# Editing an antibody Fv against acylphosphatase

The target is acylphosphatase from a Gammaproteobacteria bacterium: MYCVKGFVSGRVQGVGFRYFVGRHADTHQLHGYARNLADGRVEFLLQGDKVSVQRVLEQIHRGPSYAKVNDVEVEEIEASEIESRFLTF

The starting Fv, with its heavy chain (HC) and light chain (LC) each numbered sequentially: VH: EVQLVESGGGLVQPGGSLRLSCAASGFTFNKGPTHWVRQAPGKGLEWVASISYSGSRTYYADSVKGRFTISADTSKNTAYLQMNSLRAEDTAVYYCARGDGGIVGFGFEYWGQGTLVTVSS VL: DIQMTQSPSSLSASVGDRVTITCRASQSIFSSLAWYQQKPGKAPKLLIYSADDLQSGVPSRFSGSRSGTDFTLTISSLQPEDFATYYCQQSRRTRRRTFGQGTKVEIK

Computed backbone of the complex, before any changes:
Amino acid sequence: MYCVKGFVSGRVQGVGFRYFVGRHADTHQLHGYARNLADGRVEFLLQGDKVSVQRVLEQIHRGPSYAKVNDVEVEEIEASEIESRFLTF
Amino acid sequence: EVQLVESGGGLVQPGGSLRLSCAASGFTFNKGPTHWVRQAPGKGLEWVASISYSGSRTYYADSVKGRFTISADTSKNTAYLQMNSLRAEDTAVYYCARGDGGIVGFGFEYWGQGTLVTVSS
Amino acid sequence: DIQMTQSPSSLSASVGDRVTITCRASQSIFSSLAWYQQKPGKAPKLLIYSADDLQSGVPSRFSGSRSGTDFTLTISSLQPEDFATYYCQQSRRTRRRTFGQGTKVEIK
Repeated sequence: MYCVKGFVSGRVQGVGFRYFVGRHADTHQLHGYARNLADGRVEFLLQGDKVSVQRVLEQIHRGPSYAKVNDVEVEEIEASEIESRFLTF
Repeated sequence: EVQLVESGGGLVQPGGSLRLSCAASGFTFNKGPTHWVRQAPGKGLEWVASISYSGSRTYYADSVKGRFTISADTSKNTAYLQMNSLRAEDTAVYYCARGDGGIVGFGFEYWGQGTLVTVSS
Repeated sequence: DIQMTQSPSSLSASVGDRVTITCRASQSIFSSLAWYQQKPGKAPKLLIYSADDLQSGVPSRFSGSRSGTDFTLTISSLQPEDFATYYCQQSRRTRRRTFGQGTKVEIK
């Protein structure tokens, strides 16, 4: 079980970014969350199969059509007991 | 084919300045960070600096903070290392390196050939 | 910064020997460790990522393992082309990826 926490910078709030991450996470059977931060970034957590996490990270670097991704910062963290579905907030 | 090519190395006096370039090509994946790693003659590898693809976030080793500035030009797919107030201990081969899309745990799969910086009187 | 302490600094071995190199992280990095091989005058070459995953094109005689903050590179049967310097690197974060001091593997 592989888990990463990350932050996306750029024009990433109010552009459907969290929904975009959630849809890709669901497609690859990942757990975690995406949330807007007060500083304008989106925070995400992805947990599941390492290859599947990599595929979603590739999509996060791209972002949805209306987003502009300036930076993606990622850190491996300890995997934990998982919520049953991906959360956005 | 993925390529990283450093340039801009040379001989410079202490207190002088030099600007290194790292031109990237052939990446079919995301726009992950670029790193500078140096190796003094006969010594090990030392991480120097990192920059996000867009240039918006930068990080430096304590040994170079305040003297070196990393930057990027996304239109040229090139990162730069501006080295000021150079000292003899900055003498090294400078490599640029990238991992696969900035994914943690994956190490630096791609390295340039290195460019030599010599700081001496 | 996360410090990586590598040992030994050098070792002598013969072709066919089993070689073990260790690296200790100053704090937890989970599985986020890479191993590199470097020959004189050349850039480092990635051997192992994520502690125990073999990079494409690297011979299966190379393997990695982890016990807590201690990491091991093993060469099961040393070959003539394996005489080189080996570095570990923590890669827990996208940036600030620091290296061990290196281990020089020399012919006995």

Binding was never measured; all structures and outcomes here are computed predictions.

1. Consider HC F29R + S54T. Does it raise, lower or preserve binding relative to the reference, the best design so far? It is predicted to preserve it, and the starting design remains the reference. In CDR-H1, Phe29 grazes target Glu58, while Arg29 grazes target Arg62. In CDR-H2, Thr54 rests against target Asn70 and hydrogen-bonds to its backbone, just as Ser54 does. Threonine keeps a hydroxyl on a short side chain, which probably explains the continuity.

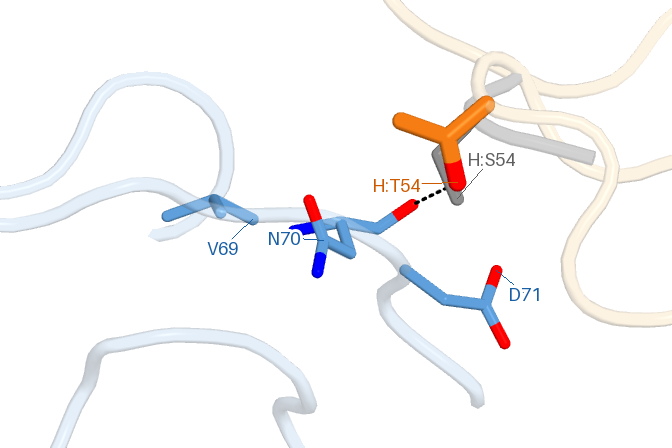
HC S54T beside target Val69, Asn70 and Asp71, with the old side chain gray, the new one orange and target residues blue. In every panel, a dashed line is a polar contact in that particular model; the text counts only contacts that most of the models share.

2. How does HC S52D + LC T94K affect complex formation? It is predicted to be disfavoured, so both edits are dropped. HC Ser52 lies against target Asp71, and LC Thr94 in CDR-L3 hydrogen-bonds to the backbone of target Val74. The variant cannot be placed reliably on the target. An aspartate might repel Asp71, and a long lysine might disturb the backbone pairing, but this step cannot separate the two.

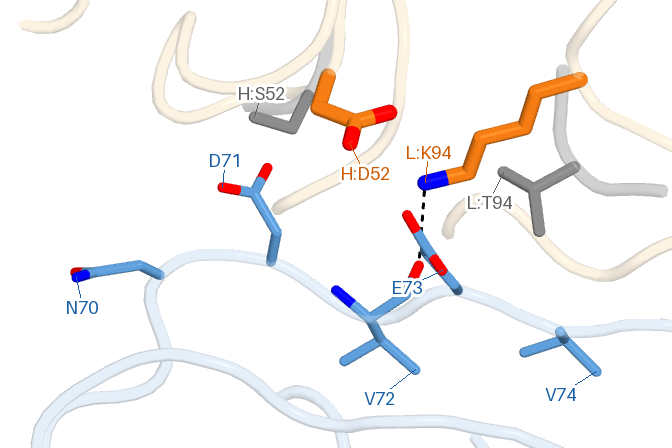
LC T94K and HC S52D with the target strand from Asn70 to Val74.

3. Where does HC F106V + LC R93G stand in binding the target? Level with the reference, by prediction, and it is not adopted. In CDR-H3, Phe106 touches target Gln54, whereas the smaller valine makes no lasting contact. LC Arg93 forms a salt bridge with target Glu75, which glycine only brushes. LC Arg95 also loses its bridge to target Asp71, but HC Tyr53 and Ser54 gain hydrogen bonds to that aspartate, perhaps offsetting the losses.

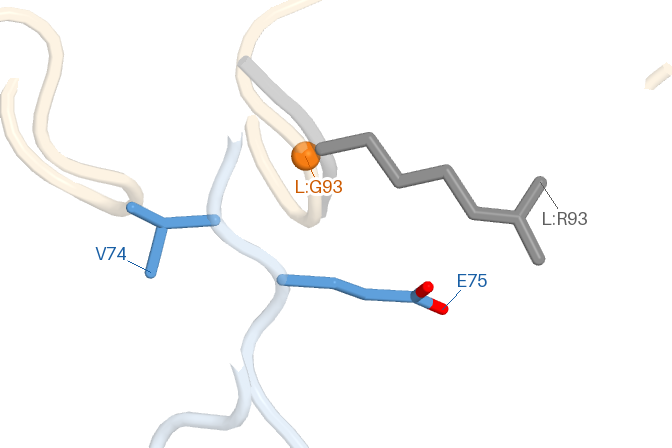
LC R93G near target Val74 and Glu75.

4. Tighter or looser binding after HC F29P + LC S50N? Looser, the prediction says, and the reference stays. HC Phe29 only skims target Glu58, as LC Ser50 in CDR-L2 skims target Lys50. The variant has no dependable bound position, which such faint contacts do not explain. Proline restricts the backbone and might reshape CDR-H1, though the asparagine could also be responsible.

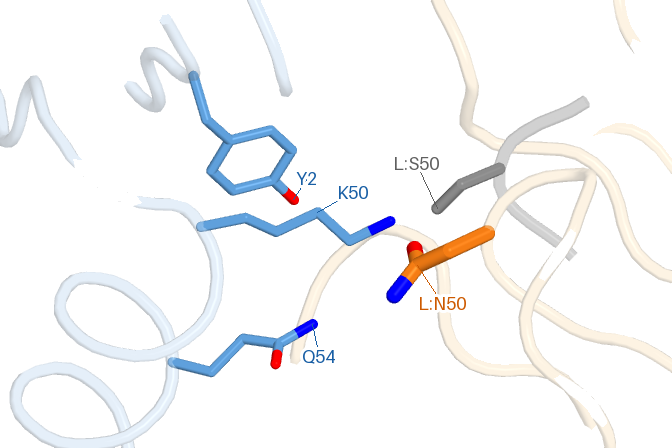
LC S50N with target Tyr2, Lys50 and Gln54.

5. What is the expected affinity change for HC S54H? A decrease, so serine stays. Ser54 sits against target Asn70 and bonds to its backbone; with histidine, the binder's placement becomes uncertain. Since threonine was tolerated in step 1, this spot seems to suit a small hydroxyl group better than a bulky ring.

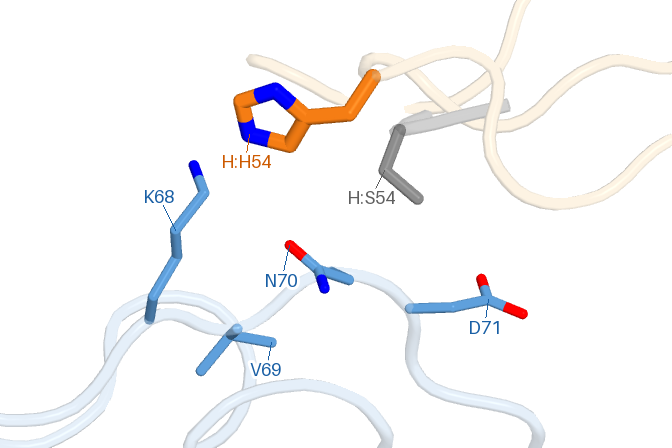
HC S54H beside target Lys68, Val69, Asn70 and Asp71.

6. Consider LC F30L. Does it raise, lower or preserve binding? It is predicted to raise it, and this becomes the reference. In CDR-L1, leucine lies along target Glu76, Ile77 and Glu78, just as phenylalanine did. Elsewhere, HC Ser54 trades its bond to the target Asn70 backbone for bonds to target Asp71, which the HC Tyr53 backbone also engages, while CDR-L3 loses some contact with target Val74 and Glu75. The smaller, more flexible side chain may let the Fv settle differently, although its own contacts do not explain the gain.

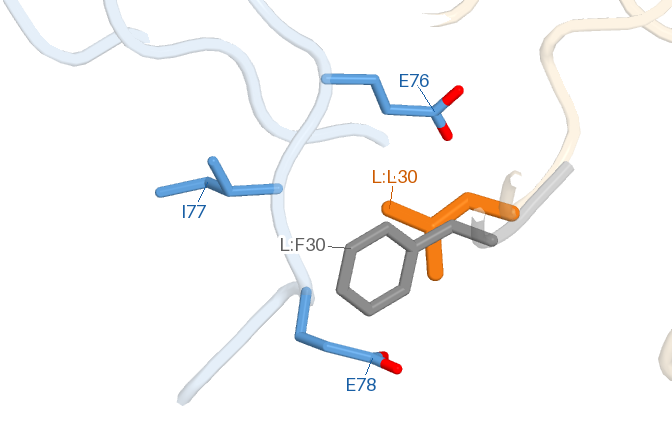
LC F30L against target Glu76, Ile77 and Glu78.

7. How does HC F29L + S54N affect complex formation? It is predicted to be disfavoured, and neither edit is kept. HC Phe29 now rests on target Arg62, a contact leucine does not sustain. HC Asn54 bonds to target Asn70 instead of Asp71, and the HC Tyr53 backbone loses Asp71 too. HC Arg57 gains a salt bridge to that aspartate, apparently too little to replace the ring contact and the hydrogen bonds.

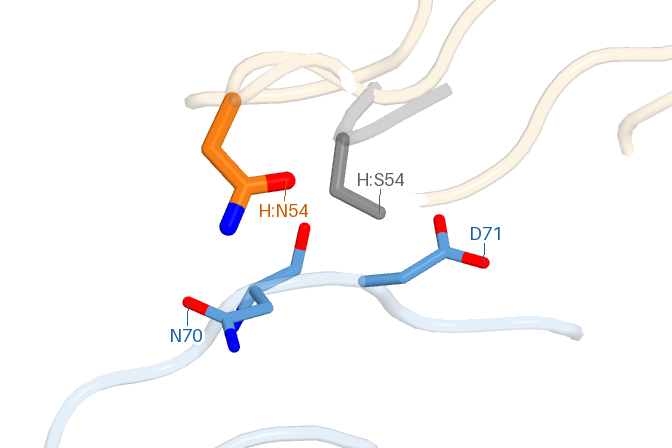
HC S54N with target Asn70 and Asp71.

8. Where does LC L30F + R93G stand in predicted binding? Far behind the reference, which is retained. The pair undoes step 6, replacing the leucine along target Glu76 to Glu78, and removes the arginine that pairs with target Glu75. No trustworthy bound arrangement emerges. Phe30 and Gly93 were tolerated together in step 3, alongside HC F106V, so the lost salt bridge alone does not explain so large a drop.

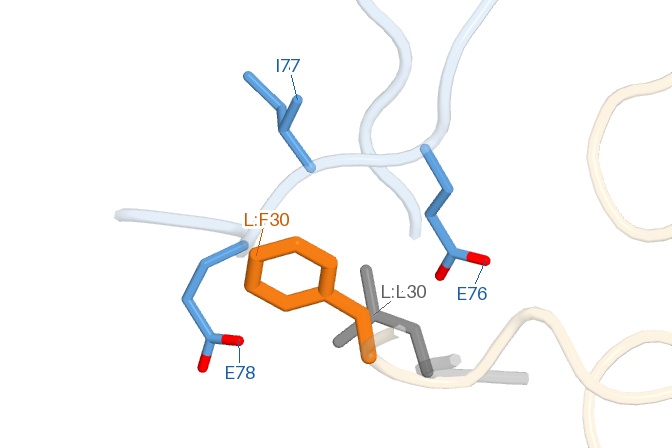
LC L30F beside target Glu76, Ile77 and Glu78.

9. Tighter or looser after HC F29Y + K31N? Tighter, as modelled, and both edits enter the reference. Tyr29 keeps the ring contact with target Arg62 and extends it to target His61. HC Lys31 merely leaned on target His61 and Val69. Asn31 hydrogen-bonds to both their backbones, lies along target Val69 to Asp71, and pairs backbone to backbone with target Val72. A short amide plausibly suits this exposed strand edge better than a long lysine, though the credit belongs to the pair.

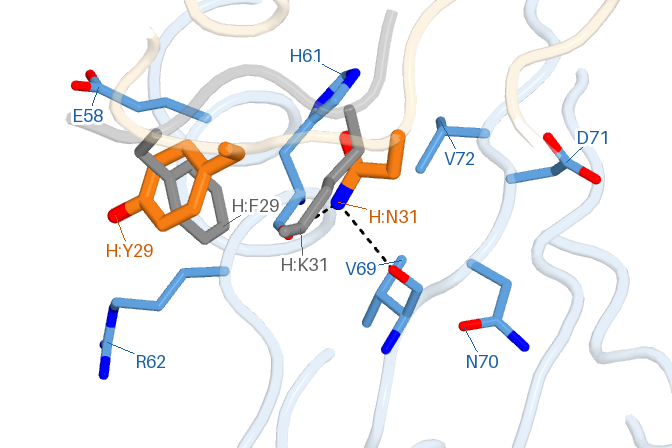
HC K31N and F29Y with target His61, Arg62 and Val69 to Val72.

10. What is the expected affinity change for HC Y29R + S54H? A large decrease, so both are discarded. Arg29 touches target His61 but gives up target Arg62, whose charge it shares. His54 bonds to target Asn70 in place of serine's bonds to Asp71, and HC Asn31 loses its bond to the target Val69 backbone. Arg29 was tolerated in step 1 and His54 was unfavourable alone in step 5, making histidine the likelier cause, although the tyrosine may matter too.

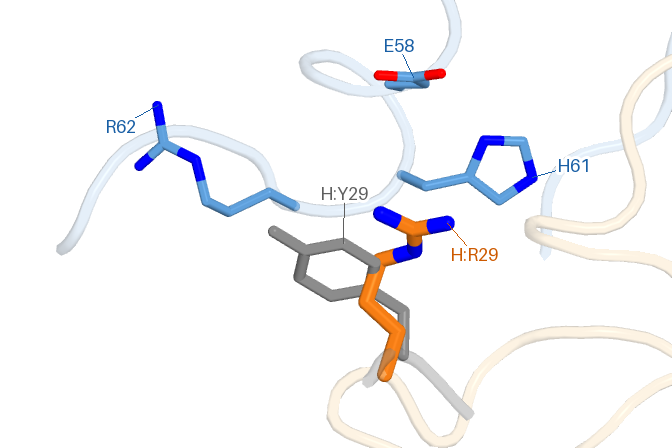
HC Y29R near target Glu58, His61 and Arg62.

11. Consider HC S54A + LC S32I. Does it raise, lower or preserve binding? It is predicted to lower it sharply, and both serines stay. HC Ser54 hydrogen-bonds to target Asp71, and LC Ser32 to target Glu76. The variant finds no reliable placement. Hydroxyls are good partners for carboxylates, so putting nonpolar groups at both sites probably leaves two acidic residues poorly satisfied. Each edit's share is unknown.

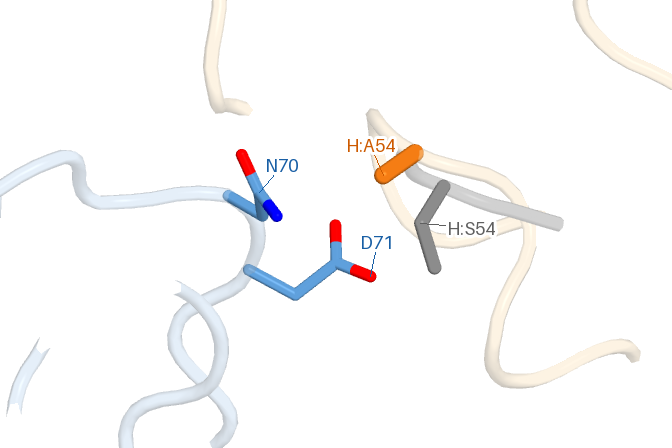
HC S54A beside target Asn70 and Asp71.

12. How does HC N31H + R57W affect complex formation? It is predicted to be strongly disfavoured, leaving the reference unchanged. His31 hovers near target His61 and Val69 to Asp71 without any of asparagine's hydrogen bonds, perhaps because the ring cannot nestle as close. In CDR-H2, Trp57 still touches and bonds to target Glu73, but arginine's salt bridge is gone, as is the bond from HC Tyr59 to Glu73. Removing a positive charge near target Arg41 apparently does not compensate.

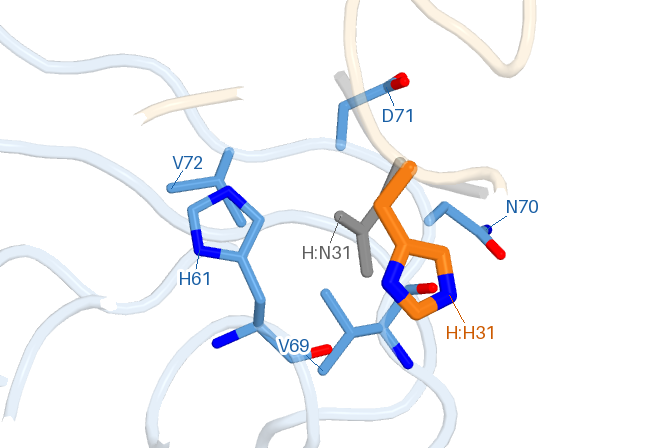
HC N31H with target His61 and Val69 to Val72.

13. Where does HC F106D + LC Y49F stand in predicted binding? Behind the reference, and it is set aside. HC Phe106 now lies on target Val74, whereas aspartate holds no stable contact. LC residue 49, in the framework, grazes target Gln54 with either ring. The bond from HC Tyr59 to target Glu73 also disappears. Valine at HC 106 was tolerated in step 3, so a negative charge near an acidic strand may matter more than the missing ring, though the edits are not tested separately.

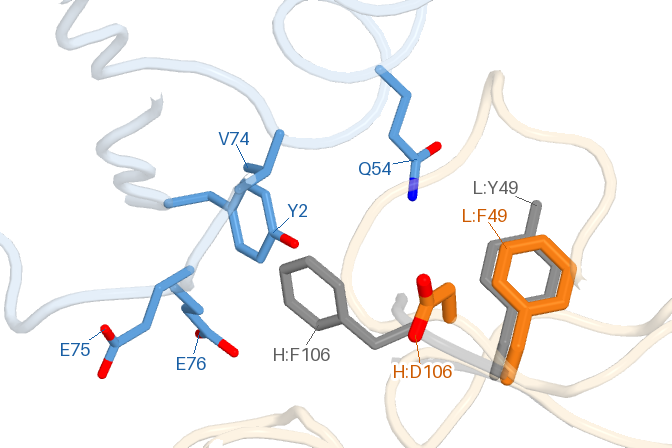
HC F106D and LC Y49F with target Tyr2, Gln54, Val74, Glu75 and Glu76.

14. Tighter or looser after HC Y53A + I103L? Tighter, by prediction, and both edits are carried forward. HC residue 53 bonds to target Asp71 through its backbone, so alanine does this as tyrosine did. In CDR-H3, Ile103 touched target Gln54 and Leu57 in the starting design but has no persistent contact in the reference. Leu103 reaches both, suggesting that its branching better fits this helix face. The pair comes out ahead despite losing the bond from HC Tyr59 to target Glu73.

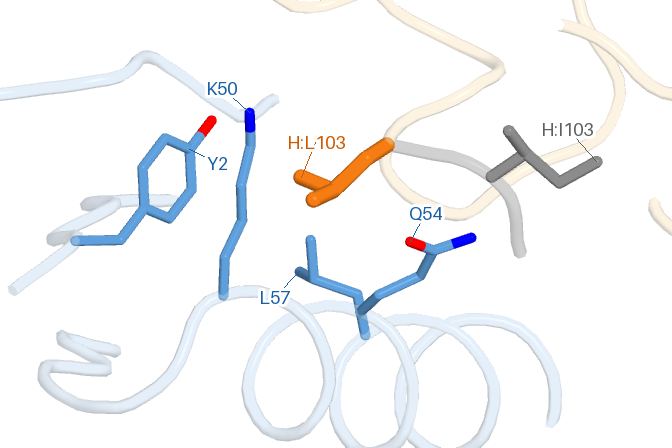
HC I103L with target Tyr2, Lys50, Gln54 and Leu57.

15. What is the expected affinity change for HC S54P + LC S50G? A large decrease, so neither is kept. Proline has no hydroxyl or backbone NH to offer, and the bonds from HC 54 to target Asp71 vanish. HC Ala53 loses Asp71 as well, and HC Asn31 loses its pairing with target Val72. LC Gly50 keeps the backbone bond to target Lys50 but not serine's side-chain bond. CDR-H3 and CDR-L3 gain contacts along target Val74 to Glu76, seemingly too little to offset these losses.

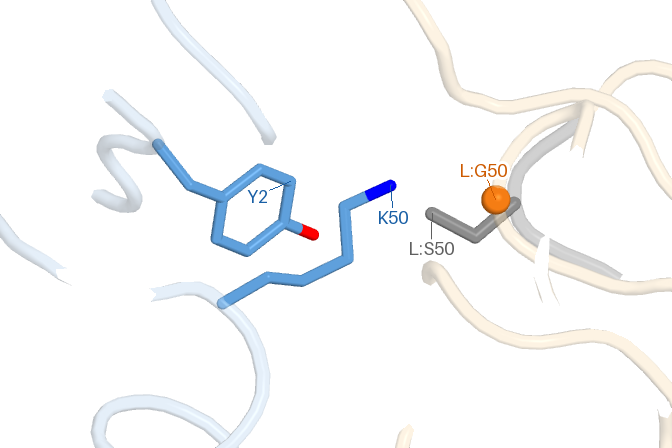
LC S50G near target Tyr2 and Lys50.

16. Consider HC S52D. Does it raise, lower or preserve binding? It is predicted to lower it, and serine stays. Ser52 sits at the fringe of target Asp71 and Glu73, so aspartate brings a negative charge close to two others. HC Ser54 loses its bonds to Asp71, and HC Phe106 leaves target Val74. Repulsion is the likely cause, and may have contributed in step 2. Even a residue making little contact must suit the charges around it.

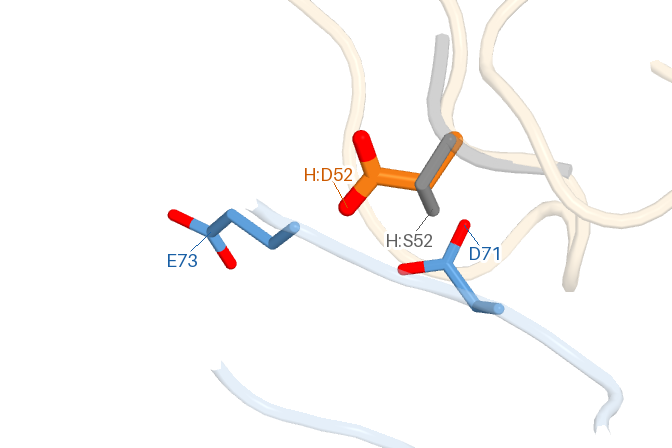
HC S52D beside target Asp71 and Glu73.

The best design overall comes from step 14. It carries HC F29Y + K31N + Y53A + I103L and LC F30L, and is predicted to bind far better than the start, with a confidently modelled interface.

Its sequence is: VH: EVQLVESGGGLVQPGGSLRLSCAASGFTYNNGPTHWVRQAPGKGLEWVASISASGSRTYYADSVKGRFTISADTSKNTAYLQMNSLRAEDTAVYYCARGDGGLVGFGFEYWGQGTLVTVSS VL: DIQMTQSPSSLSASVGDRVTITCRASQSILSSLAWYQQKPGKAPKLLIYSADDLQSGVPSRFSGSRSGTDFTLTISSLQPEDFATYYCQQSRRTRRRTFGQGTKVEIK

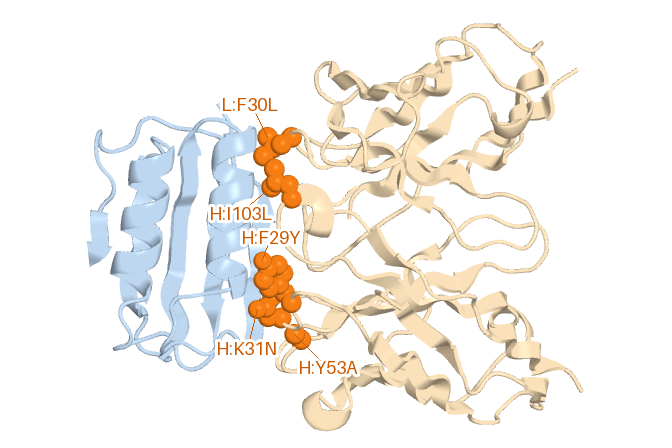
The whole final complex, with the target pale blue, the binder pale orange and side chains that differ from the start as orange spheres.

The predictions favour a binder that lines the target's acidic strand, from Asn70 to Glu76, with hydrogen-bond partners. That means a short amide at HC 31 for the backbone around target Val69 and Val72, a small hydroxyl at HC 54 for target Asp71, and serines at LC 31 and 32 for target Glu76. HC Arg57 supplies a positive charge for target Glu73, while LC Asp52 and Asp53 pair with target Lys50.

Around these polar contacts, the favoured design has leucine at LC 30 along target Glu76 to Glu78, leucine at HC 103 against target Gln54 and Leu57, and tyrosine at HC 29 over target His61 and Arg62. HC 53 acts through its backbone and can be small. Apart from LC Leu30, these gains come from paired edits, so individual contributions remain uncertain.

The predictions argue against negative charge at HC 52, and probably at HC 106. They also disfavour variants that replace the HC 54 hydroxyl or, with less certainty, put a ring at HC 31, a nonpolar side chain at LC 32, or proline at HC 29.